Mutational analysis of a minibinder against a DUF2442 domain-containing protein

The starting design was a 72-residue minibinder modelled against a bacterial DUF2442 domain-containing protein, which it met with its fourth helix and the loop leading into its third.

Target sequence: MFYPRIKDVKPLKDYTLIVAFDNGQIKKYDMRPLIAMPPFDILKDPLLFSMARVEAGGYGISWSDELDLSEYELWEHGELIANADAPPEG

Starting binder sequence: SRREEFRRLVREAEPDLTEAQLEAIVAFFAGAEEIILIGDVKRYLRSRGVPPPSDEALFRIRHTYHELLASQ

In silico complex, binder last:
């Protein structure tokens, strides 16, 4: 597999998702471009945005039956911020 | 072709799909946009009179599609 599945997600108040992948990498993903337009615009409600959960198998996250985002999008367009499993760099 | 390779990969991953389900899924993904919602796949299948498979199966199928794209 060329890209990992999602282990955990933490939605932040600034509409950033902190996404932990099962390969030990942690990325941040900026939701602001997506929430500017349908269908994600309902996530401007911070209570709804905060309800993000990882779907079974780590193949995405969901906010409702109608709104999800793939692990592919989060992996490909997320920005690496930590790598817990990387070997130490000298 | 990519369409035929996707069809094969989906059947391998989801052996219990009916032929109608497989054909409709392959057709949906042939015209897919960059961001794919599982709800849109279900709505498409229902519009063709095809009962959708489980949400878990659809999440796996979308993952399969993205793996195929990443291999290009």
């Amino acid at each position: 597999m060329f890209y990992p599945r999602i282990k955990d997600v933490k939605p932040l108040k600034d509409y950033t998702l902190i996404v932990a992948f099962d390969n030990g990498q942690i990325k941040k993903y900026d939701m602001r471009p997506l929430i500017a337009m349908p269908p994600f615009d309902i996530l401007k409600d911070p209570l709804l945005f905060s309800m993000a959960r990882v779907e079974a198998g780590g193949y995405g996250i969901s906010w409702s039956d109608e709104l999800d985002l793939s692990e592919y999008e989060l992996w490909e367009h997320g920005e690496l911020i930590a790598n817990a499993d990387a070997p130490p760099e000298g | 072709s990519r369409r035929e390779e996707f069809r094969r990969l989906v059947r391998e991953a989801e052996p219990d799909l009916t032929e109608a389900q497989l054909e409709a899924i392959v057709a949906f993904f042939a015209g897919a946009e960059e961001i794919i919602l599982i709800g849109d796949v279900k709505r498409y299948l229902r519009s063709r009179g095809v009962p959708p498979p489980s949400d878990e199966a659809l999440f796996r199928i979308r993952h399969t599609y993205h793996e195929l794209l990443a291999s290009q």

All structures and binding outcomes here were computed, and none was checked by experiment. Residues belong to the binder unless assigned to the target.

In the loop, I35 lay against target L34 and F40, while E34 sat near the like-charged target E73. The backbone of I38, in helix 3, hydrogen-bonded to target D68. From helix 4, R62 formed a salt bridge with that same aspartate and H63 hydrogen-bonded to target E71, while their neighbours covered target Y3, Y59 and Y72. This design served as the first lead.

1. E34L+R62Q+H66Q was a far poorer predicted binder than the starting design. R62 had paired with target D68 and hydrogen-bonded to the backbone of target Y59, and H66 had rested on target Y3 and Y72. The mutant could not be placed reliably, perhaps because neutral glutamine cannot replace the salt bridge.

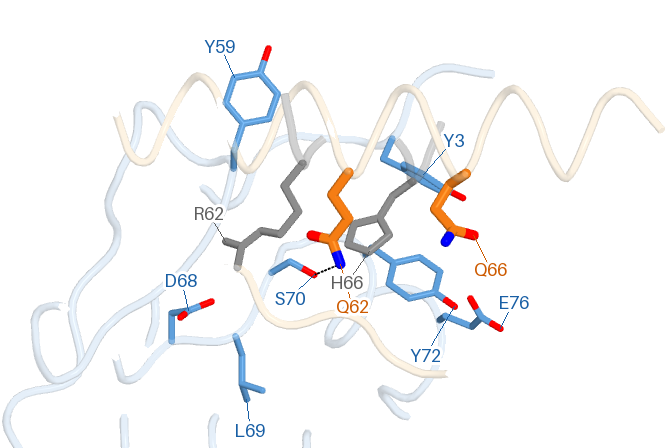
R62Q and H66Q, with old side chains gray, new ones orange, and target residues including Y3, D68 and Y72 blue. Each close-up shows one of several predicted models, with close polar atoms joined by dashes; some don't hold up in repeat predictions, and the text doesn't count them.

2. I35W+L37H was strongly disfavored by the calculation, and its binding mode was uncertain. I35 had occupied the hydrophobic patch at target L34 and F40, with L37 grazing its edge. Tryptophan may have been too bulky there, or histidine too polar.

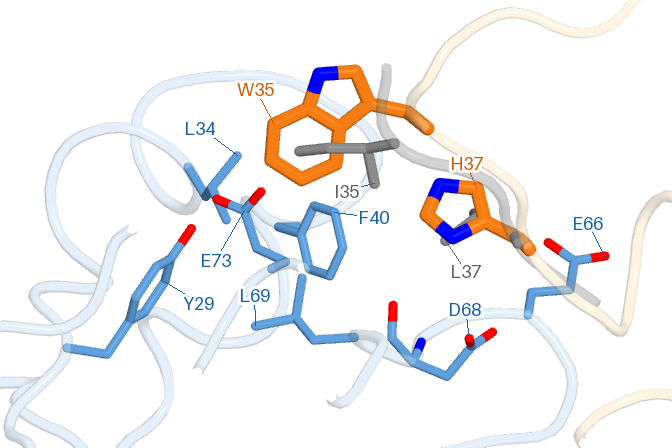
I35W and L37H beside target L34, F40 and L69.

3. I38H+R62N+E67L was expected to be a much weaker binder than the current lead. Both I38 and R62 had engaged target D68, and E67 had touched target Y3. No dependable pose emerged; asparagine probably lacked the reach and charge of arginine.

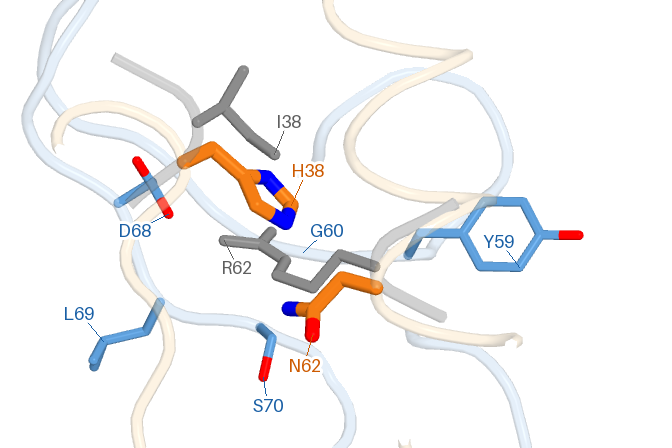
R62N and I38H near target Y59 and D68.

4. H63Q+H66Y+E67D was computed to be highly unfavorable. All three original residues had contacted target Y3, and H63 had also bonded to target E71. Remodelling that cluster may have unseated helix 4, although the model was too uncertain to show new contacts.

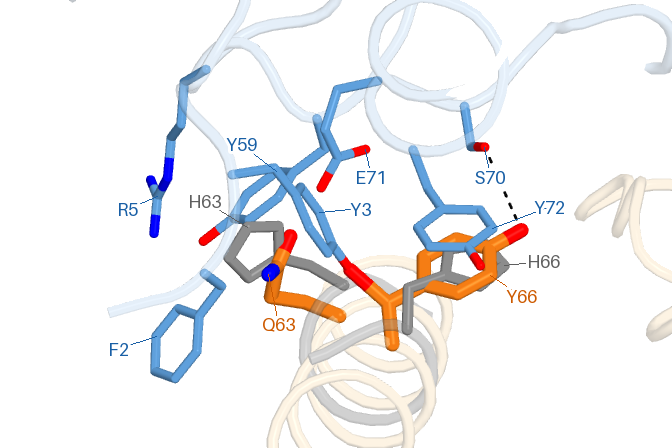
H63Q and H66Y with target Y3, E71 and Y72.

5. E67P+A70K+S71K was a poorer predicted binder. K70 gained a salt bridge to target E76 and packing on target Y72, P67 still touched target Y3, and K71 found no lasting partner. Proline's tendency to disrupt helices may have outweighed the gains.

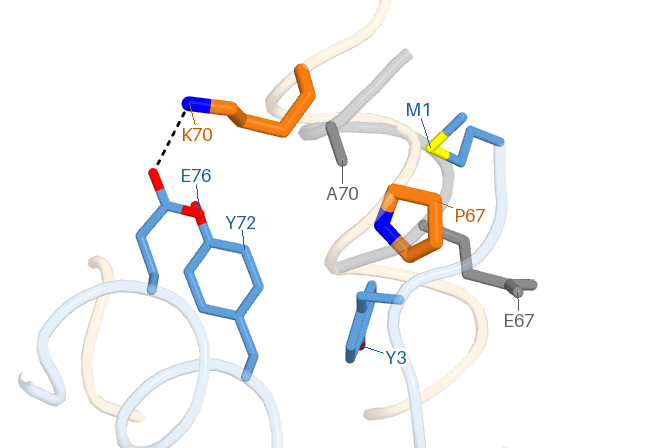
A70K and E67P with target Y3, Y72 and E76.

6. The calculation heavily disfavored L37K+R62Y+E67D and gave it no trustworthy placement. Tyrosine removed the charge that had paired with target D68, while lysine put a charge where L37 had brushed the nonpolar target P39 and F40. Either could have contributed.

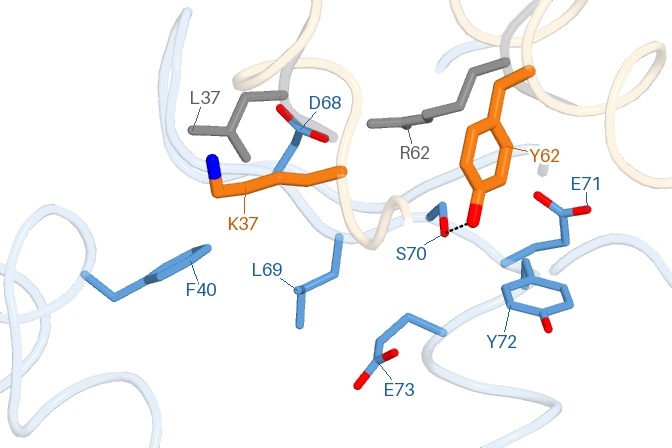
R62Y and L37K near target F40, D68 and S70.

7. E34S+F59R+R62H was a much poorer predicted binder, with no settled pose. F59 had lain against target E55, Y59 and D68. An arginine there, though near acidic groups, apparently could not make up for losing both the aromatic ring and R62.

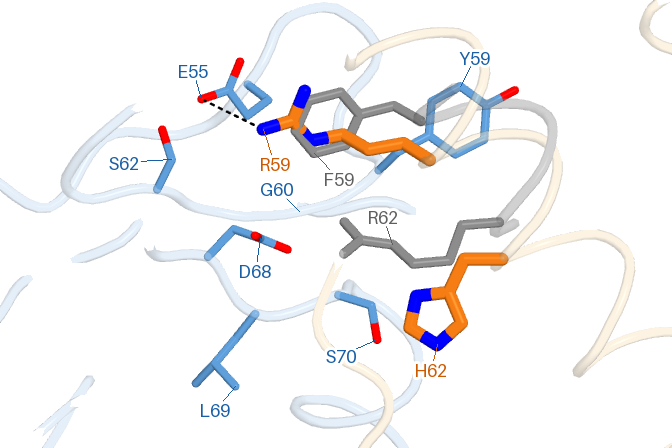
F59R and R62H with target E55, Y59 and D68.

8. I36Y+F59W+R60N was expected to be a weaker binder. W59 added contact with target G60, but N60 largely withdrew from target Y59, and Y36 only grazed target D68. R62 also lost its hydrogen bond to the target backbone and I35 left target L34, suggesting that the interface had shifted.

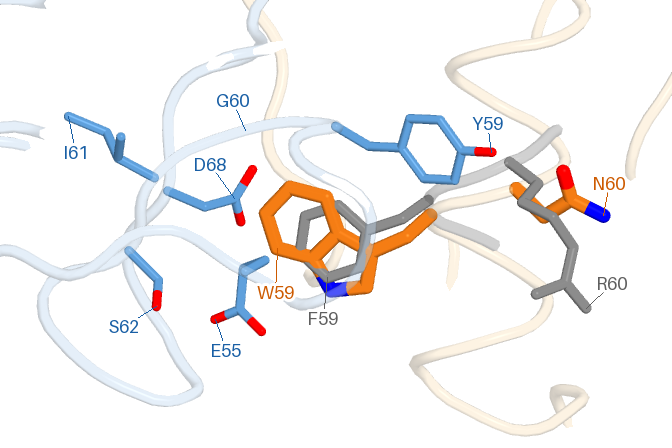
F59W and R60N beside target E55, Y59 and G60.

9. F59L+R60H+R62F was computed to be very unfavorable and could not be positioned with confidence. All three original side chains had engaged target Y59. Phenylalanine at position 62 could supply neither a side-chain hydrogen bond nor a charge for target D68, a likely cost.

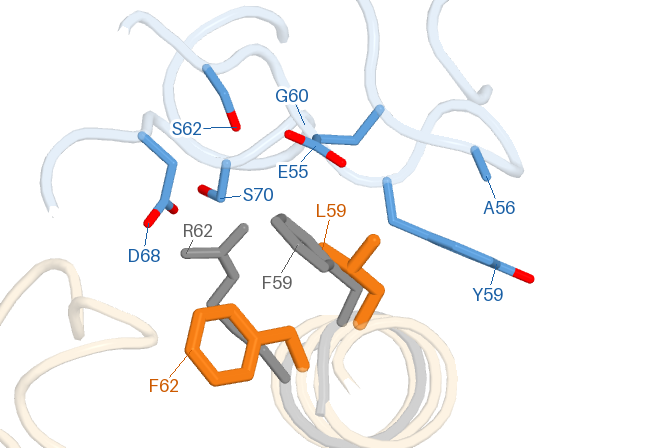
F59L and R62F, overlaid on the earlier design's pose, with target Y59 and D68.

10. I36V+H66R+E67K was disfavored by the calculation, leaving the starting design as the current lead. R66 kept the contacts with target Y3 and Y72, and V36 remained peripheral. However, K67 and H63 both lost hold of target Y3, which may explain the decline.

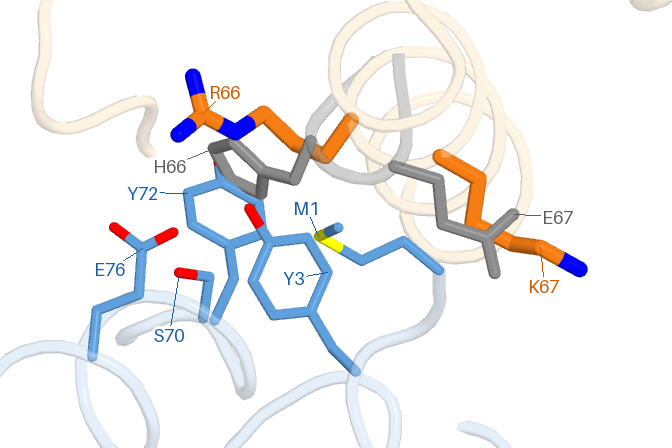
H66R and E67K near target Y3, Y72 and E76.

11. I38T+G39A+D40S was a better predicted binder and became the current lead. T38 kept the backbone hydrogen bond to target D68 and added packing and a side-chain hydrogen bond, as suits a hydroxyl beside a carboxylate. A39 reached target E66, whereas S40, like D40, made no persistent contact. Elsewhere, E34 engaged target Y72 and L37 settled on target P39. Threonine was a plausible contributor, and alanine may have steadied helix 3, but neither was tested alone.

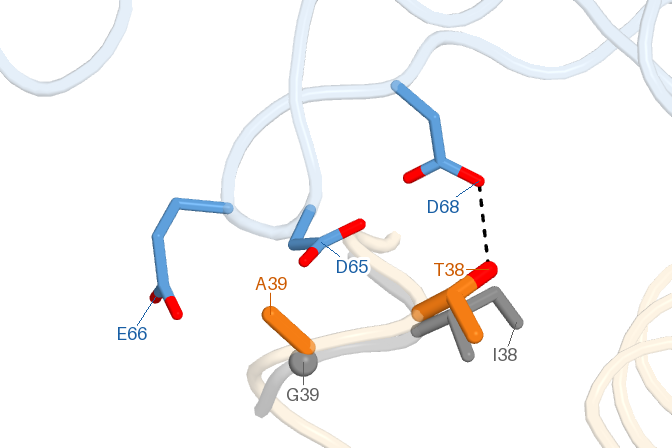
I38T and G39A with target D65, E66 and D68.

12. Relative to the new lead, E56P+S71N was expected to be a far weaker binder. E56 had touched target A56, while S71 had no steady partner. The mutant's pose was unresolved, possibly because proline distorted helix 4 ahead of its main contacts.

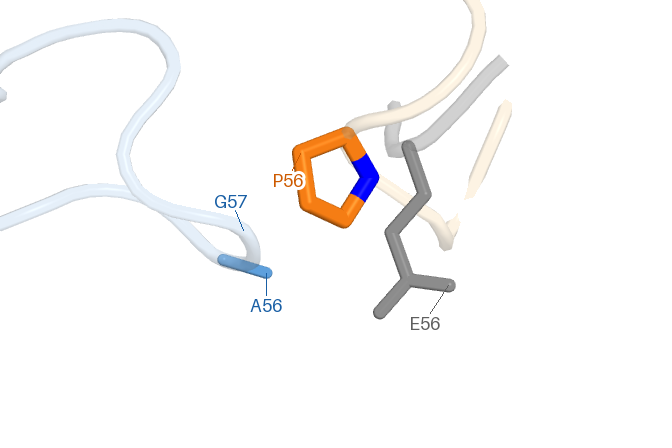
E56P, superimposed on the earlier design's pose, beside target A56 and G57.

13. A39L+R62P+A70L was strongly disfavored by the calculation and yielded no reliable complex. In the current lead, R62 bridged target E55 and D68, A39 touched target E66, and A70 lay free. Proline removed those salt bridges and probably strained the helix as well.

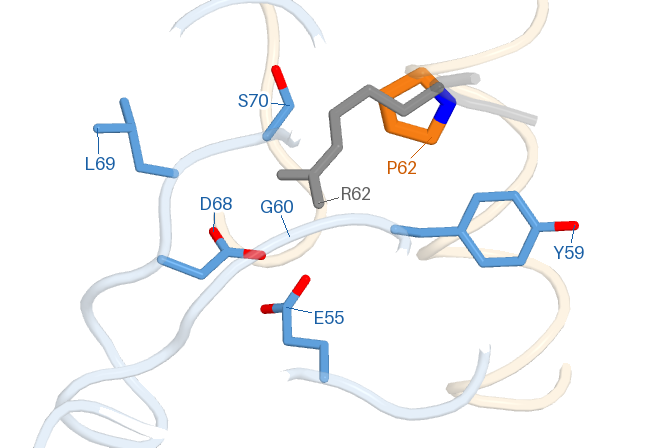
R62P, placed on the earlier design's pose, with target E55, Y59 and D68.

14. R62S+E67V was a far poorer predicted binder, again without a credible pose. Serine is short and uncharged, so it was unlikely to hold target E55 and D68. Valine, a weak helix former, may have added to the cost by replacing a residue that rested on target Y3.

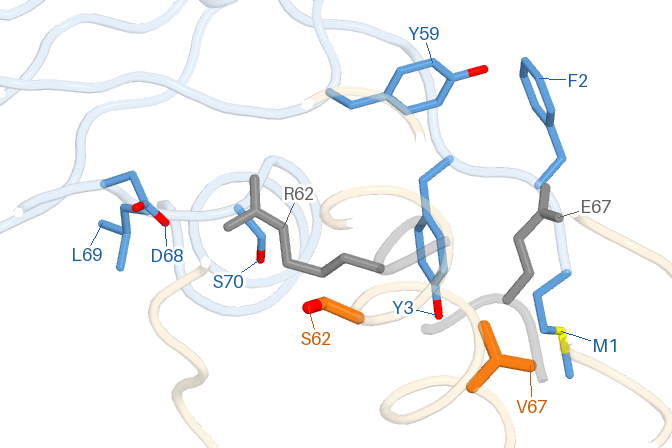
R62S and E67V near target Y3, Y59 and D68.

15. E33G+H63R was favored by the calculation and was carried forward as the current lead. R63 turned the hydrogen bond with target E71 into a salt bridge, bonded to the backbone of target Y3, and stayed against target Y3 and Y59. It also lay against target R5, where the like charge was evidently tolerated. Position 33 had no stable target contact before or after, so the salt bridge was the likelier explanation, although glycine could have affected the loop.

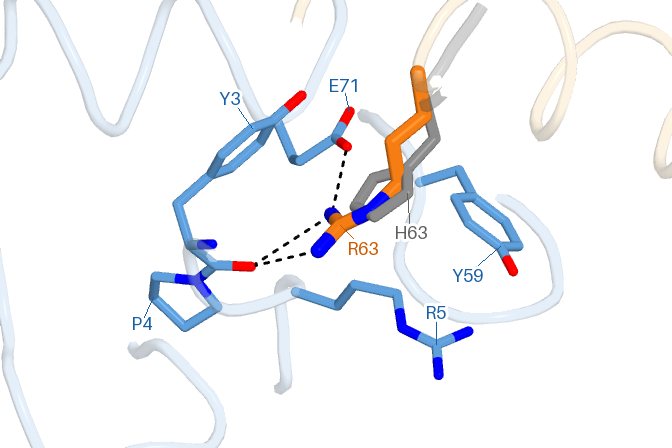
H63R among target Y3, R5, Y59 and E71.

16. E34D+L37P+T38K was computed to be highly unfavorable against this lead. D34 remained near the like-charged target E73, and P37 kept target F40 but lost target P39 and L67. K38 gave up the side-chain hydrogen bond to target D68 and paired with target E55, which R62 released. The lysine may thus have competed with an existing salt bridge.

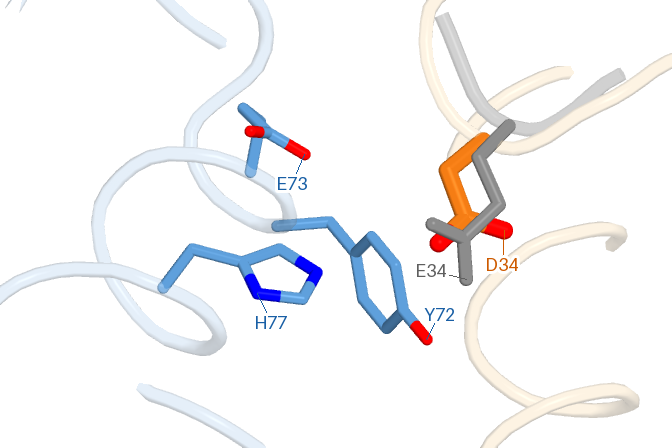
E34D beside target Y72, E73 and H77.

17. E34A+R60S was expected to be a weaker binder. Alanine removed the like charge near target E73 but scarcely reached target Y72, and serine lost the contact with target Y59. Covering these tyrosines appeared to matter more than relieving the repulsion.

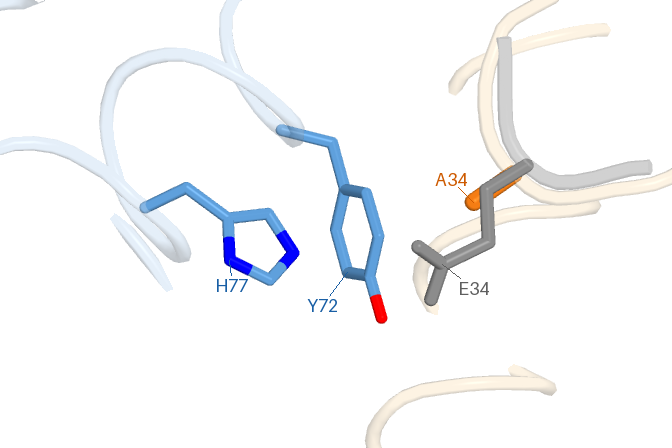
E34A with target Y72 and H77.

18. T38N+H66S was a much poorer predicted binder. N38 held target D68 through its backbone alone, while S66 still touched target Y72. I35 lost target L34 and R62 lost its salt bridge to target E55, despite added packing by E56 and F59. Polarity alone at position 38 seemed insufficient, though the smaller residue at 66 may have shared responsibility.

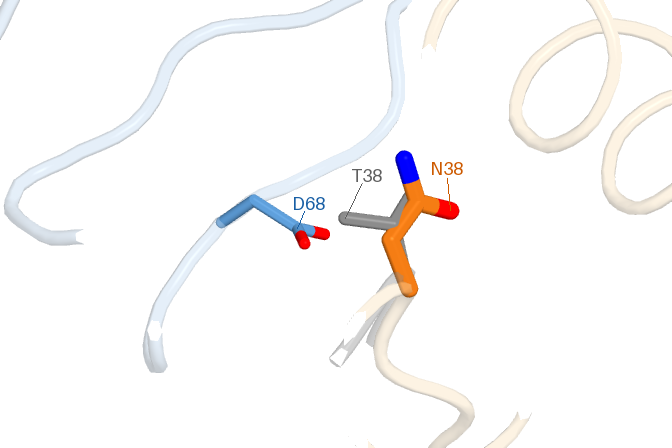
T38N next to target D68.

The best design overall was mutant 15, which carried E33G+I38T+G39A+D40S+H63R. It was a far better predicted binder than the starting design, and its interface was modelled with confidence.

Final binder sequence: SRREEFRRLVREAEPDLTEAQLEAIVAFFAGAGEIILTASVKRYLRSRGVPPPSDEALFRIRRTYHELLASQ

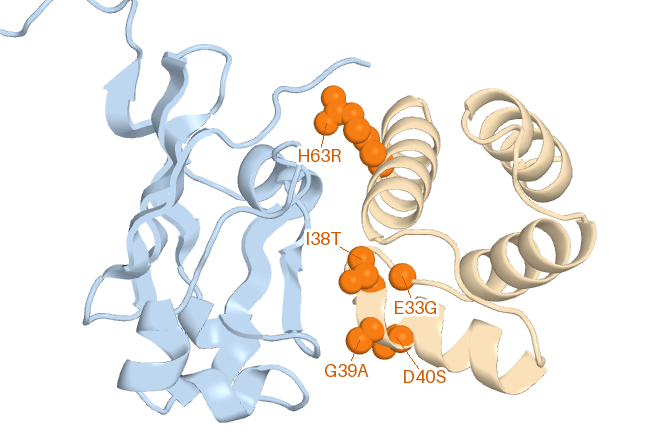
The final complex, with the target pale blue, the binder pale orange, and side chains that differ from the start as orange spheres.

Overall, the predictions favored a binder that met the target's acidic residues with arginines and well-placed hydrogen bonds. R62 paired with target E55 and D68, R63 with target E71, and R43 with target E66. Every mutant that replaced R62 lost its defined pose, although each carried other mutations too. In helix 3, the favored combination put a compact hydroxyl side chain, T38, on target D68 and a small one, A39, on target E66.

Around this polar centre, the predictions favored aliphatic I35 and L37 on the patch surrounding target F40, phenylalanine at position 59, and side chains at 34, 60, 66 and 67 long enough to cover target Y3, Y59 and Y72. They argued against prolines in helix 4 or at position 37, tryptophan at 35 or 59, and new salt bridges bought at the expense of existing contacts or helical structure, with all of these cautions inferred from combined mutations.